# Editing a minibinder against a TIGR02646 family protein

The target was a TIGR02646 family protein from *Faecalibaculum rodentium*, possibly a single domain of it. Its site combined a helical face, bearing both hydrophobic and acidic side chains, with neighboring loops rich in arginine and serine.

Target sequence: MRSIRKGENPEFWSRFLKKNPGTTYTDLMKTVEGHQVKDSLRKYLMAEQKGLCCYCCRSLTMDRTHIEHLKARSSYPEKSMDYHNMTLSCNSRRTCDIQKQNWYDETLFVSPVAADCEIHFGFYEDGRIYGNDEAAEETILRLNLNDNALVQARKQQYENCLLMAEEMGEEFVLAEYLEENIDGNLPAFADMIAYFYAKGHFNSGLFETDS

The starting binder had 72 residues, with two helices joined by an aspartate-rich loop.

Starting sequence: DEEKEEMLAFLDAILDDLAAFFREYGNRMSRNDYDDDDDDDDDDDDDELVEEHPIAIALFRFVVRARRALRR

All structures and changes in binding described here were computed, not measured. Each candidate was made from the best design so far and compared with it. Edits always refer to the binder.

## Helix 1 and the start of the loop

F22I, in helix 1, left the ranking essentially unchanged. The phenylalanine had rested against target M164, and isoleucine kept that contact while adding target N160. Either hydrophobic side chain seemed acceptable, and the edit was not retained.

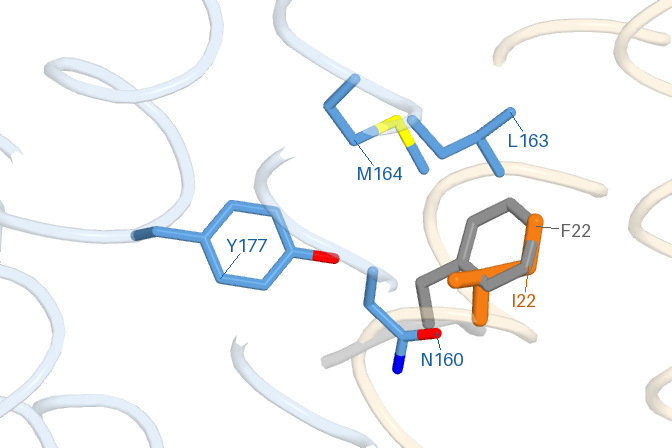
F22I near target N160, L163, M164 and Y177, with the old side chain gray, the new one orange and target residues blue. Dashes in these pictures mark polar contacts in a single prediction; the text goes by what most predictions agree on, which may be fewer bonds.

G26A/D35E was also neutral in silico and was set aside. Position 26 in helix 1 only grazed target Q157 and A188 with either residue. In the loop, glutamate lost the salt bridge from D35 to target R94, suggesting that this ion pair contributed little.

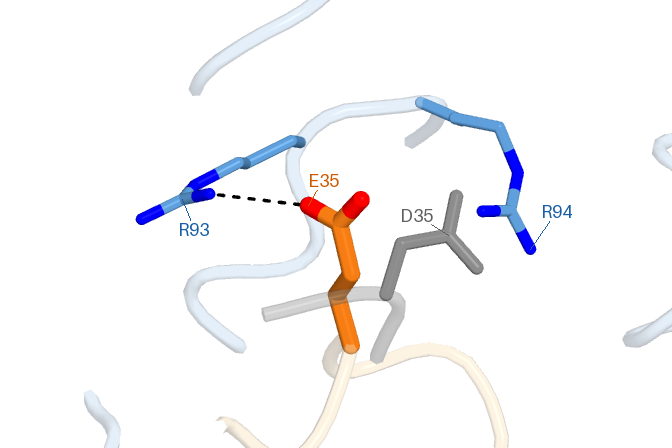
D35E beside target R93 and R94.

R31N was predicted to diminish binding severely. At the end of helix 1, the arginine had hydrogen-bonded to target S59 and lain against S59 and T61. With asparagine, no reliable complex was obtained, perhaps because the short amide could not supply both the reach and the packing.

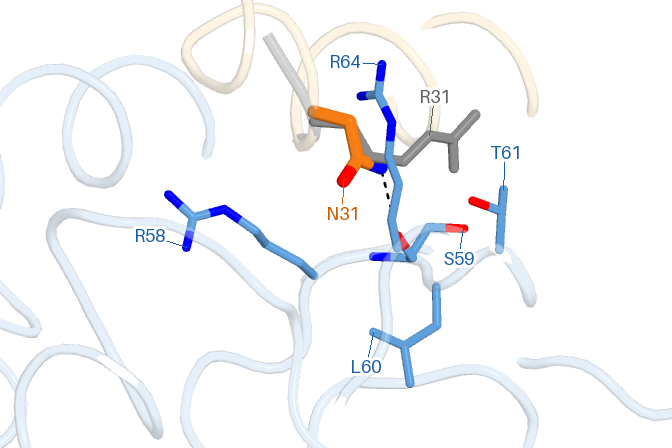
R31N near target R58, S59, T61 and R64.

## The acidic loop and the flanking helices

Y34Q/H53Y outperformed the starting design in silico. In the loop, Y34 had leaned on target R64 and S92, whereas glutamine kept S92 and hydrogen-bonded to N91 and the R64 backbone. In helix 2, tyrosine preserved the histidine's hydrogen bond to target N160 and added one to Q156. Both substitutions plausibly suited their polar surroundings, although their contributions could not be separated. This became the best design so far.

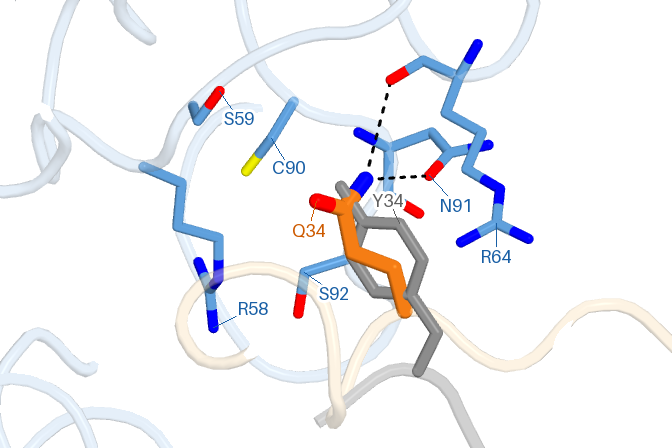
Y34Q near target R64, N91 and S92.

R31F/D33N/D36E/Y53R ranked far lower and yielded no trustworthy pose. It removed the hydrogen-bonding side chain at 31, the charge that paired D33 with target R58, and the tyrosine that engaged target Q156 and N160. D36 had held no stable contact. Losing R31 might have been enough, given the result with R31N, but the other edits could have contributed.

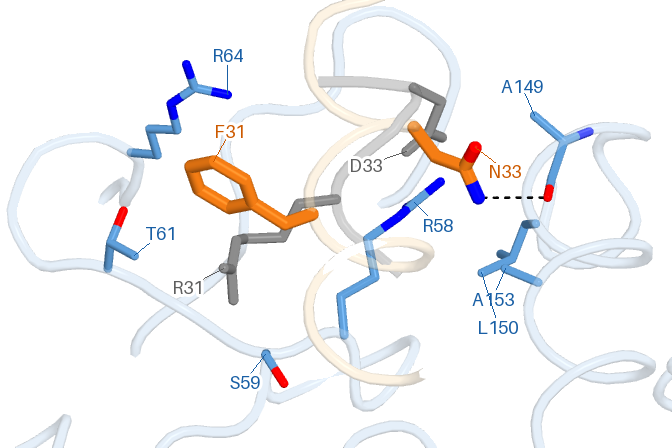
D33N and R31F near target R58, S59, T61, R64 and A149.

D36Q made no appreciable difference to predicted binding and was not kept. The loop aspartate had lacked a lasting partner, and glutamine merely brushed target R94.

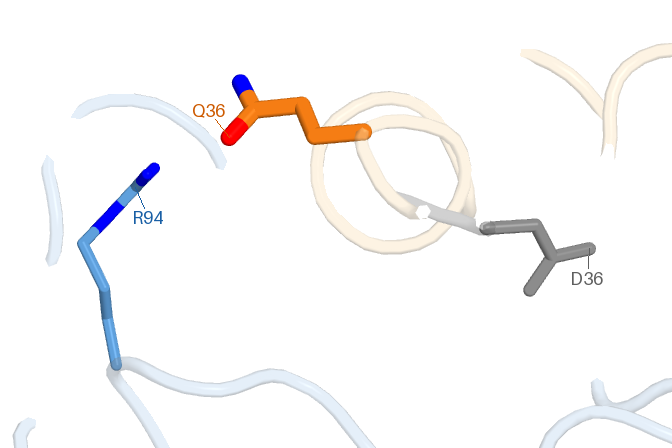
D36Q near target R94, with the old binder superposed on the new pose.

A19K/N27Y/R31K/D37N underperformed in silico. The binder adopted a different pose, in which position 19 moved from target E176 to a salt bridge with E167. Position 27 left target S59 and the A188 backbone to lie against F172, E176 and Y177. K31 made no sustained contact, and position 37 remained unengaged. The new contacts apparently did not compensate for losing the hold around S59, and keeping a positive charge at 31 did not preserve that hold in this combination.

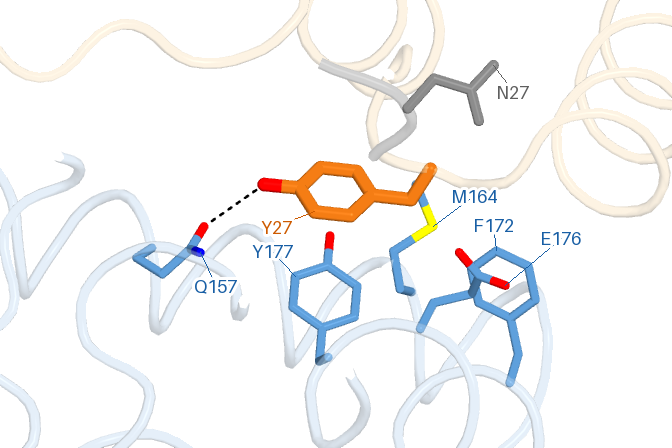
N27Y near target F172, E176 and Y177, with the old binder superposed on the new pose.

D42W ranked level with the best design so far and was dropped. Neither residue at this loop position touched the target consistently, so the large ring gained no evident packing surface.

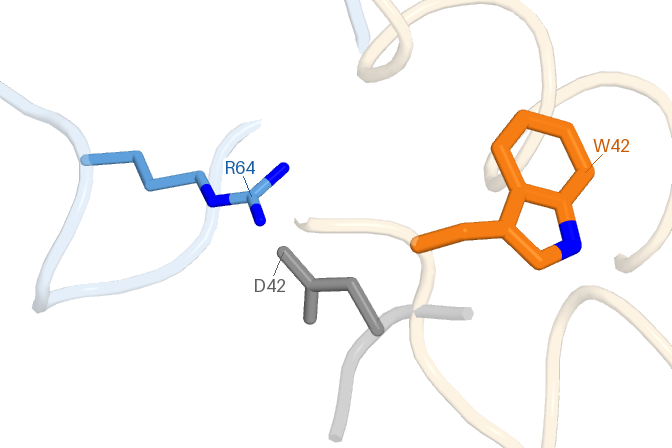
D42W near target R64.

## The helical face and the loop contacts

V64S, in helix 2, was computed to be favorable. Valine had packed against target E167 and M168, while serine kept M168 and hydrogen-bonded to E167. A small hydroxyl probably suited the neighboring carboxylate better than a purely nonpolar group did. Binder F22 and R61 also gained contact with target L163, and the edit was carried forward.

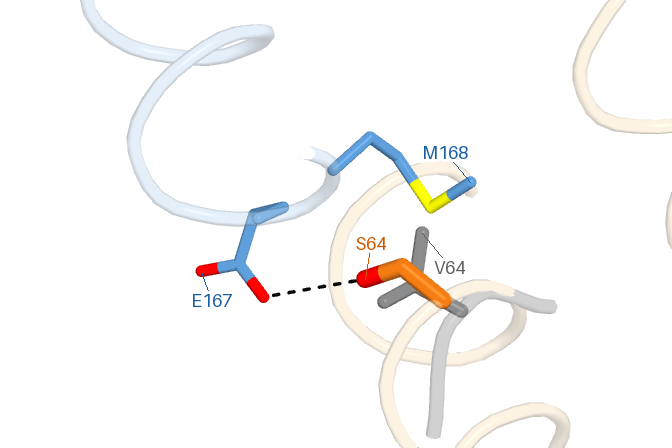
V64S beside target E167 and M168.

D16E was expected neither to help nor to hurt, and was left out. The longer side chain in helix 1 reached target E176 but still placed one negative charge beside another.

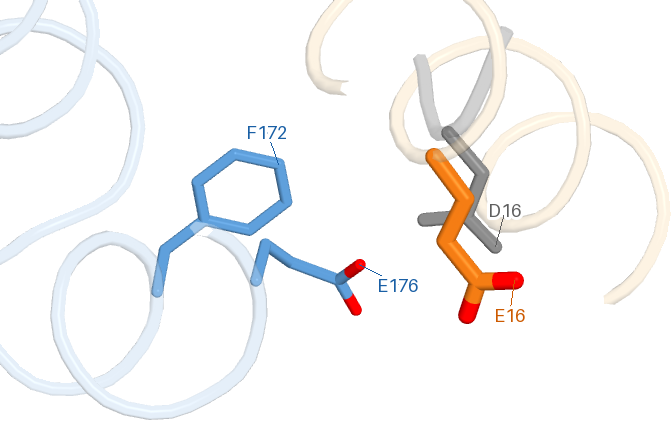
D16E near target F172 and E176.

S30D/S64F was computed to be strongly unfavorable, with no dependable binding pose. S30, in helix 1, had nestled against target R58 and F189, hydrogen-bonding to R58 and the S59 backbone. Aspartate may have fitted this close site poorly despite the nearby arginine. Phenylalanine at 64 removed the hydroxyl that bonded to target E167 and added considerable bulk. Either edit could have been responsible.

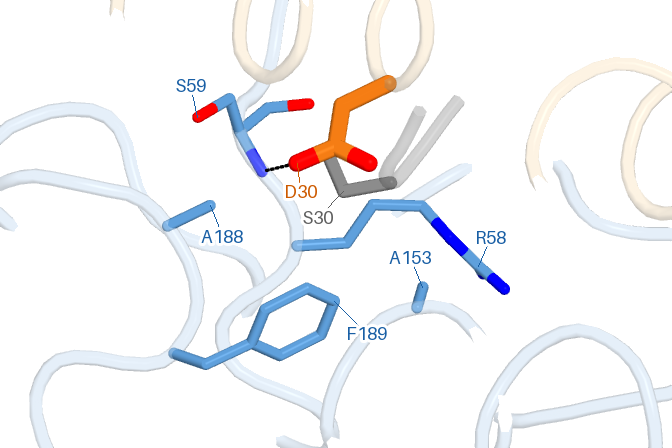
S30D among target R58, S59, A188 and F189.

N27Q/D35R/D42L/R68Q was expected to hurt binding. Glutamine at 27 stayed against target S59 but lost the hydrogen bond to the A188 backbone. L42 gave up a salt bridge that D42 had by then formed with target R64, and R35 only skimmed that arginine. In helix 2, Q68 lost both the salt bridge and the backbone hydrogen bond to target E167. Binder R31 also lost its bond to S59, so the decline may have reflected several polar losses together.

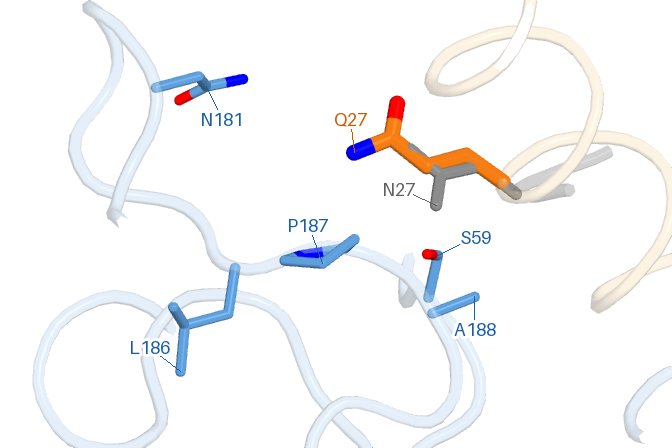
N27Q near target S59, P187 and A188.

F22I/D35Y/D47A/I57V was predicted to boost binding. Position 22 exchanged contacts with target L163 and Y177 for packing against N160 and M164. Tyrosine at the previously unengaged position 35 settled against target R93, a pairing that suits an aromatic ring. In helix 2, V57 retained the contact with target L163, and position 47 made no stable contact before or after. Binder R23 gained a salt bridge to target E176 and packing with Y177, while D16 no longer lay close to E176. F22I alone had been neutral in the starting design, and no single edit could be credited. All four were carried forward.

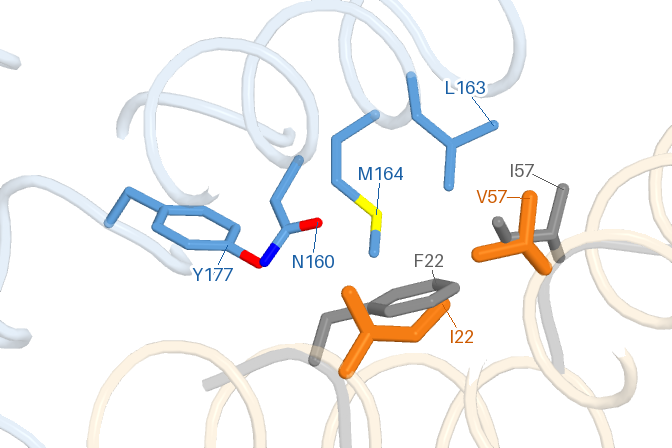
F22I and I57V near target N160, L163, M164 and Y177.

## Along helix 1 and its surroundings

F10I had no clear effect on the ranking and was not adopted. Neither side chain at this helix 1 position engaged the target.

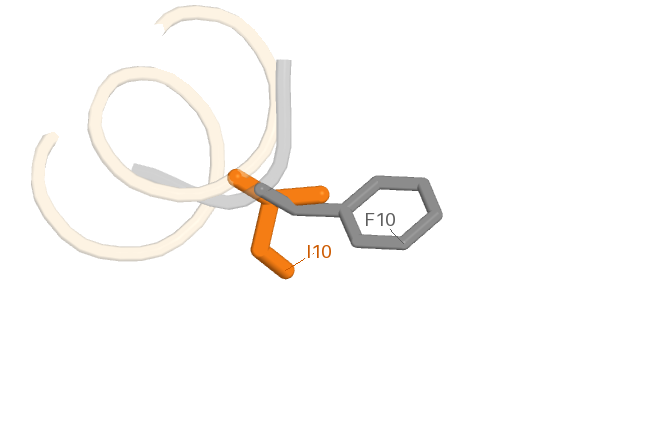
F10I, with no target residue close enough to be drawn.

M29V/D33P performed comparably in silico and was passed over. In helix 1, valine packed against target A153, which methionine had scarcely reached. Proline kept target A149 but lost the salt bridges to R58 and R94 and the hydrogen bond to S92. It also removed a negative charge near target D147, and binder Y35 gained packing with A149 and Q152. These changes may have offset one another.

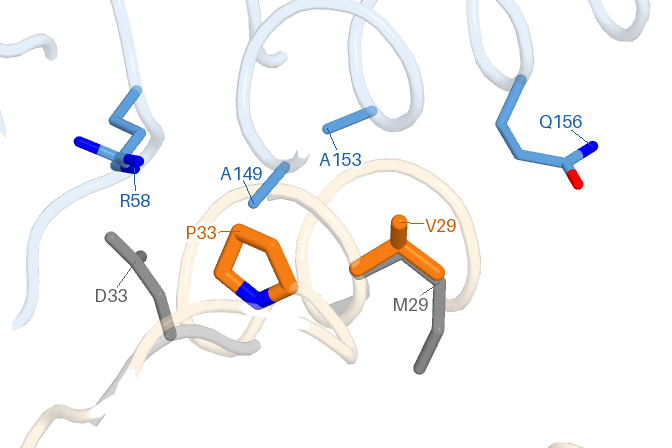
D33P and M29V near target R58, A149, A153 and Q156, with the old binder superposed on the new pose.

M29V alone ranked neither higher nor lower and was not kept. Valine contacted target A153 and Q156 without a predicted benefit. Its neutrality suggested that D33P had also cost little.

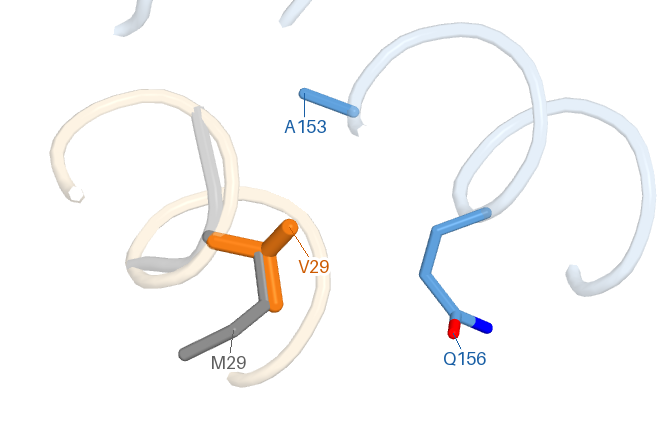
M29V beside target A153 and Q156.

M29V/R65G likewise left predicted binding about the same and was not retained. Valine again met target A153, while glycine removed a salt bridge from helix 2 to target E167. That bridge seemed dispensable, perhaps because binder S64 and R68 also engaged E167.

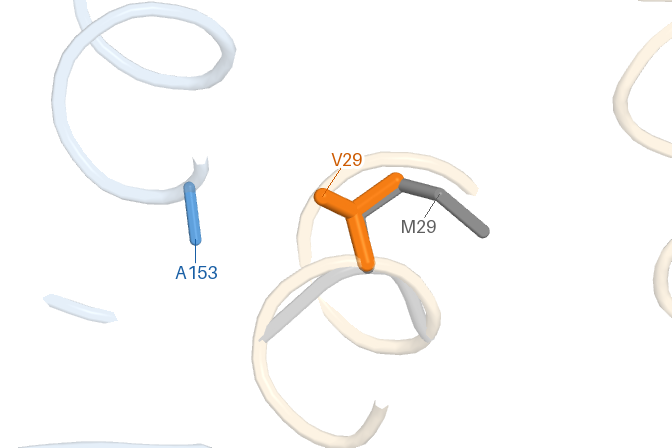
M29V beside target A153.

## What the target favored

The best design overall carried F22I/Y34Q/D35Y/D47A/H53Y/I57V/V64S. It ranked far higher than the start, and its interface was predicted with confidence.

Final sequence: DEEKEEMLAFLDAILDDLAAFIREYGNRMSRNDQYDDDDDDDDDDDAELVEEYPIAVALFRFVSRARRALRR

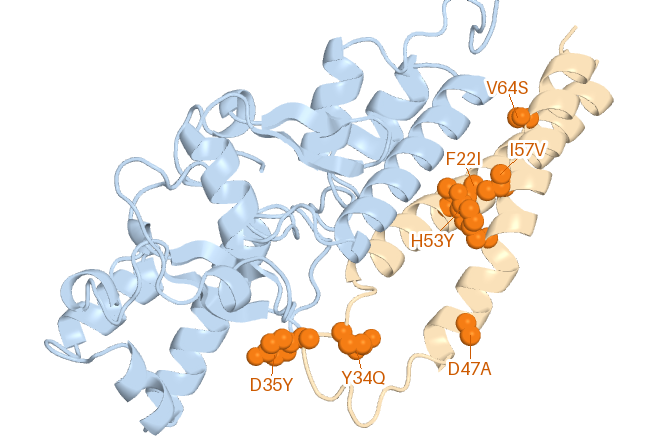
The final complex, with the target pale blue, the binder pale orange and side chains that differ from the start as orange spheres.

At the target loops around R58, S59 and A188, the predictions favored keeping binder N27, S30 and R31. The evidence was clearest for arginine at 31, the only one of these edited alone. Farther along, Y35 and D36 met target R93. Q34 arrived in a favorable pair of edits, although its hydrogen bonds did not persist in the final model.

On the helical face, the predictions favored hydrophobic packing on target L163, M164, M168 and F172, supplied by binder L15, A19, I22, V57 and F60. Polar partners bordered this patch: Y53 for target Q156 and N160, R23 for E176, and a small hydroxyl at 64 together with R68 for E167. Serine at 64 was the only gain traced to a single edit.

The predictions argued against replacing R31 and, less specifically, against combinations that put aspartate at 30 and bulk at 64 or removed the hydrogen bonds of N27 and R68. The substitutions tried at 10, 16, 29, 36 and 65 could be made without a clear change in rank, so adding or losing a contact did not by itself imply a change in predicted binding.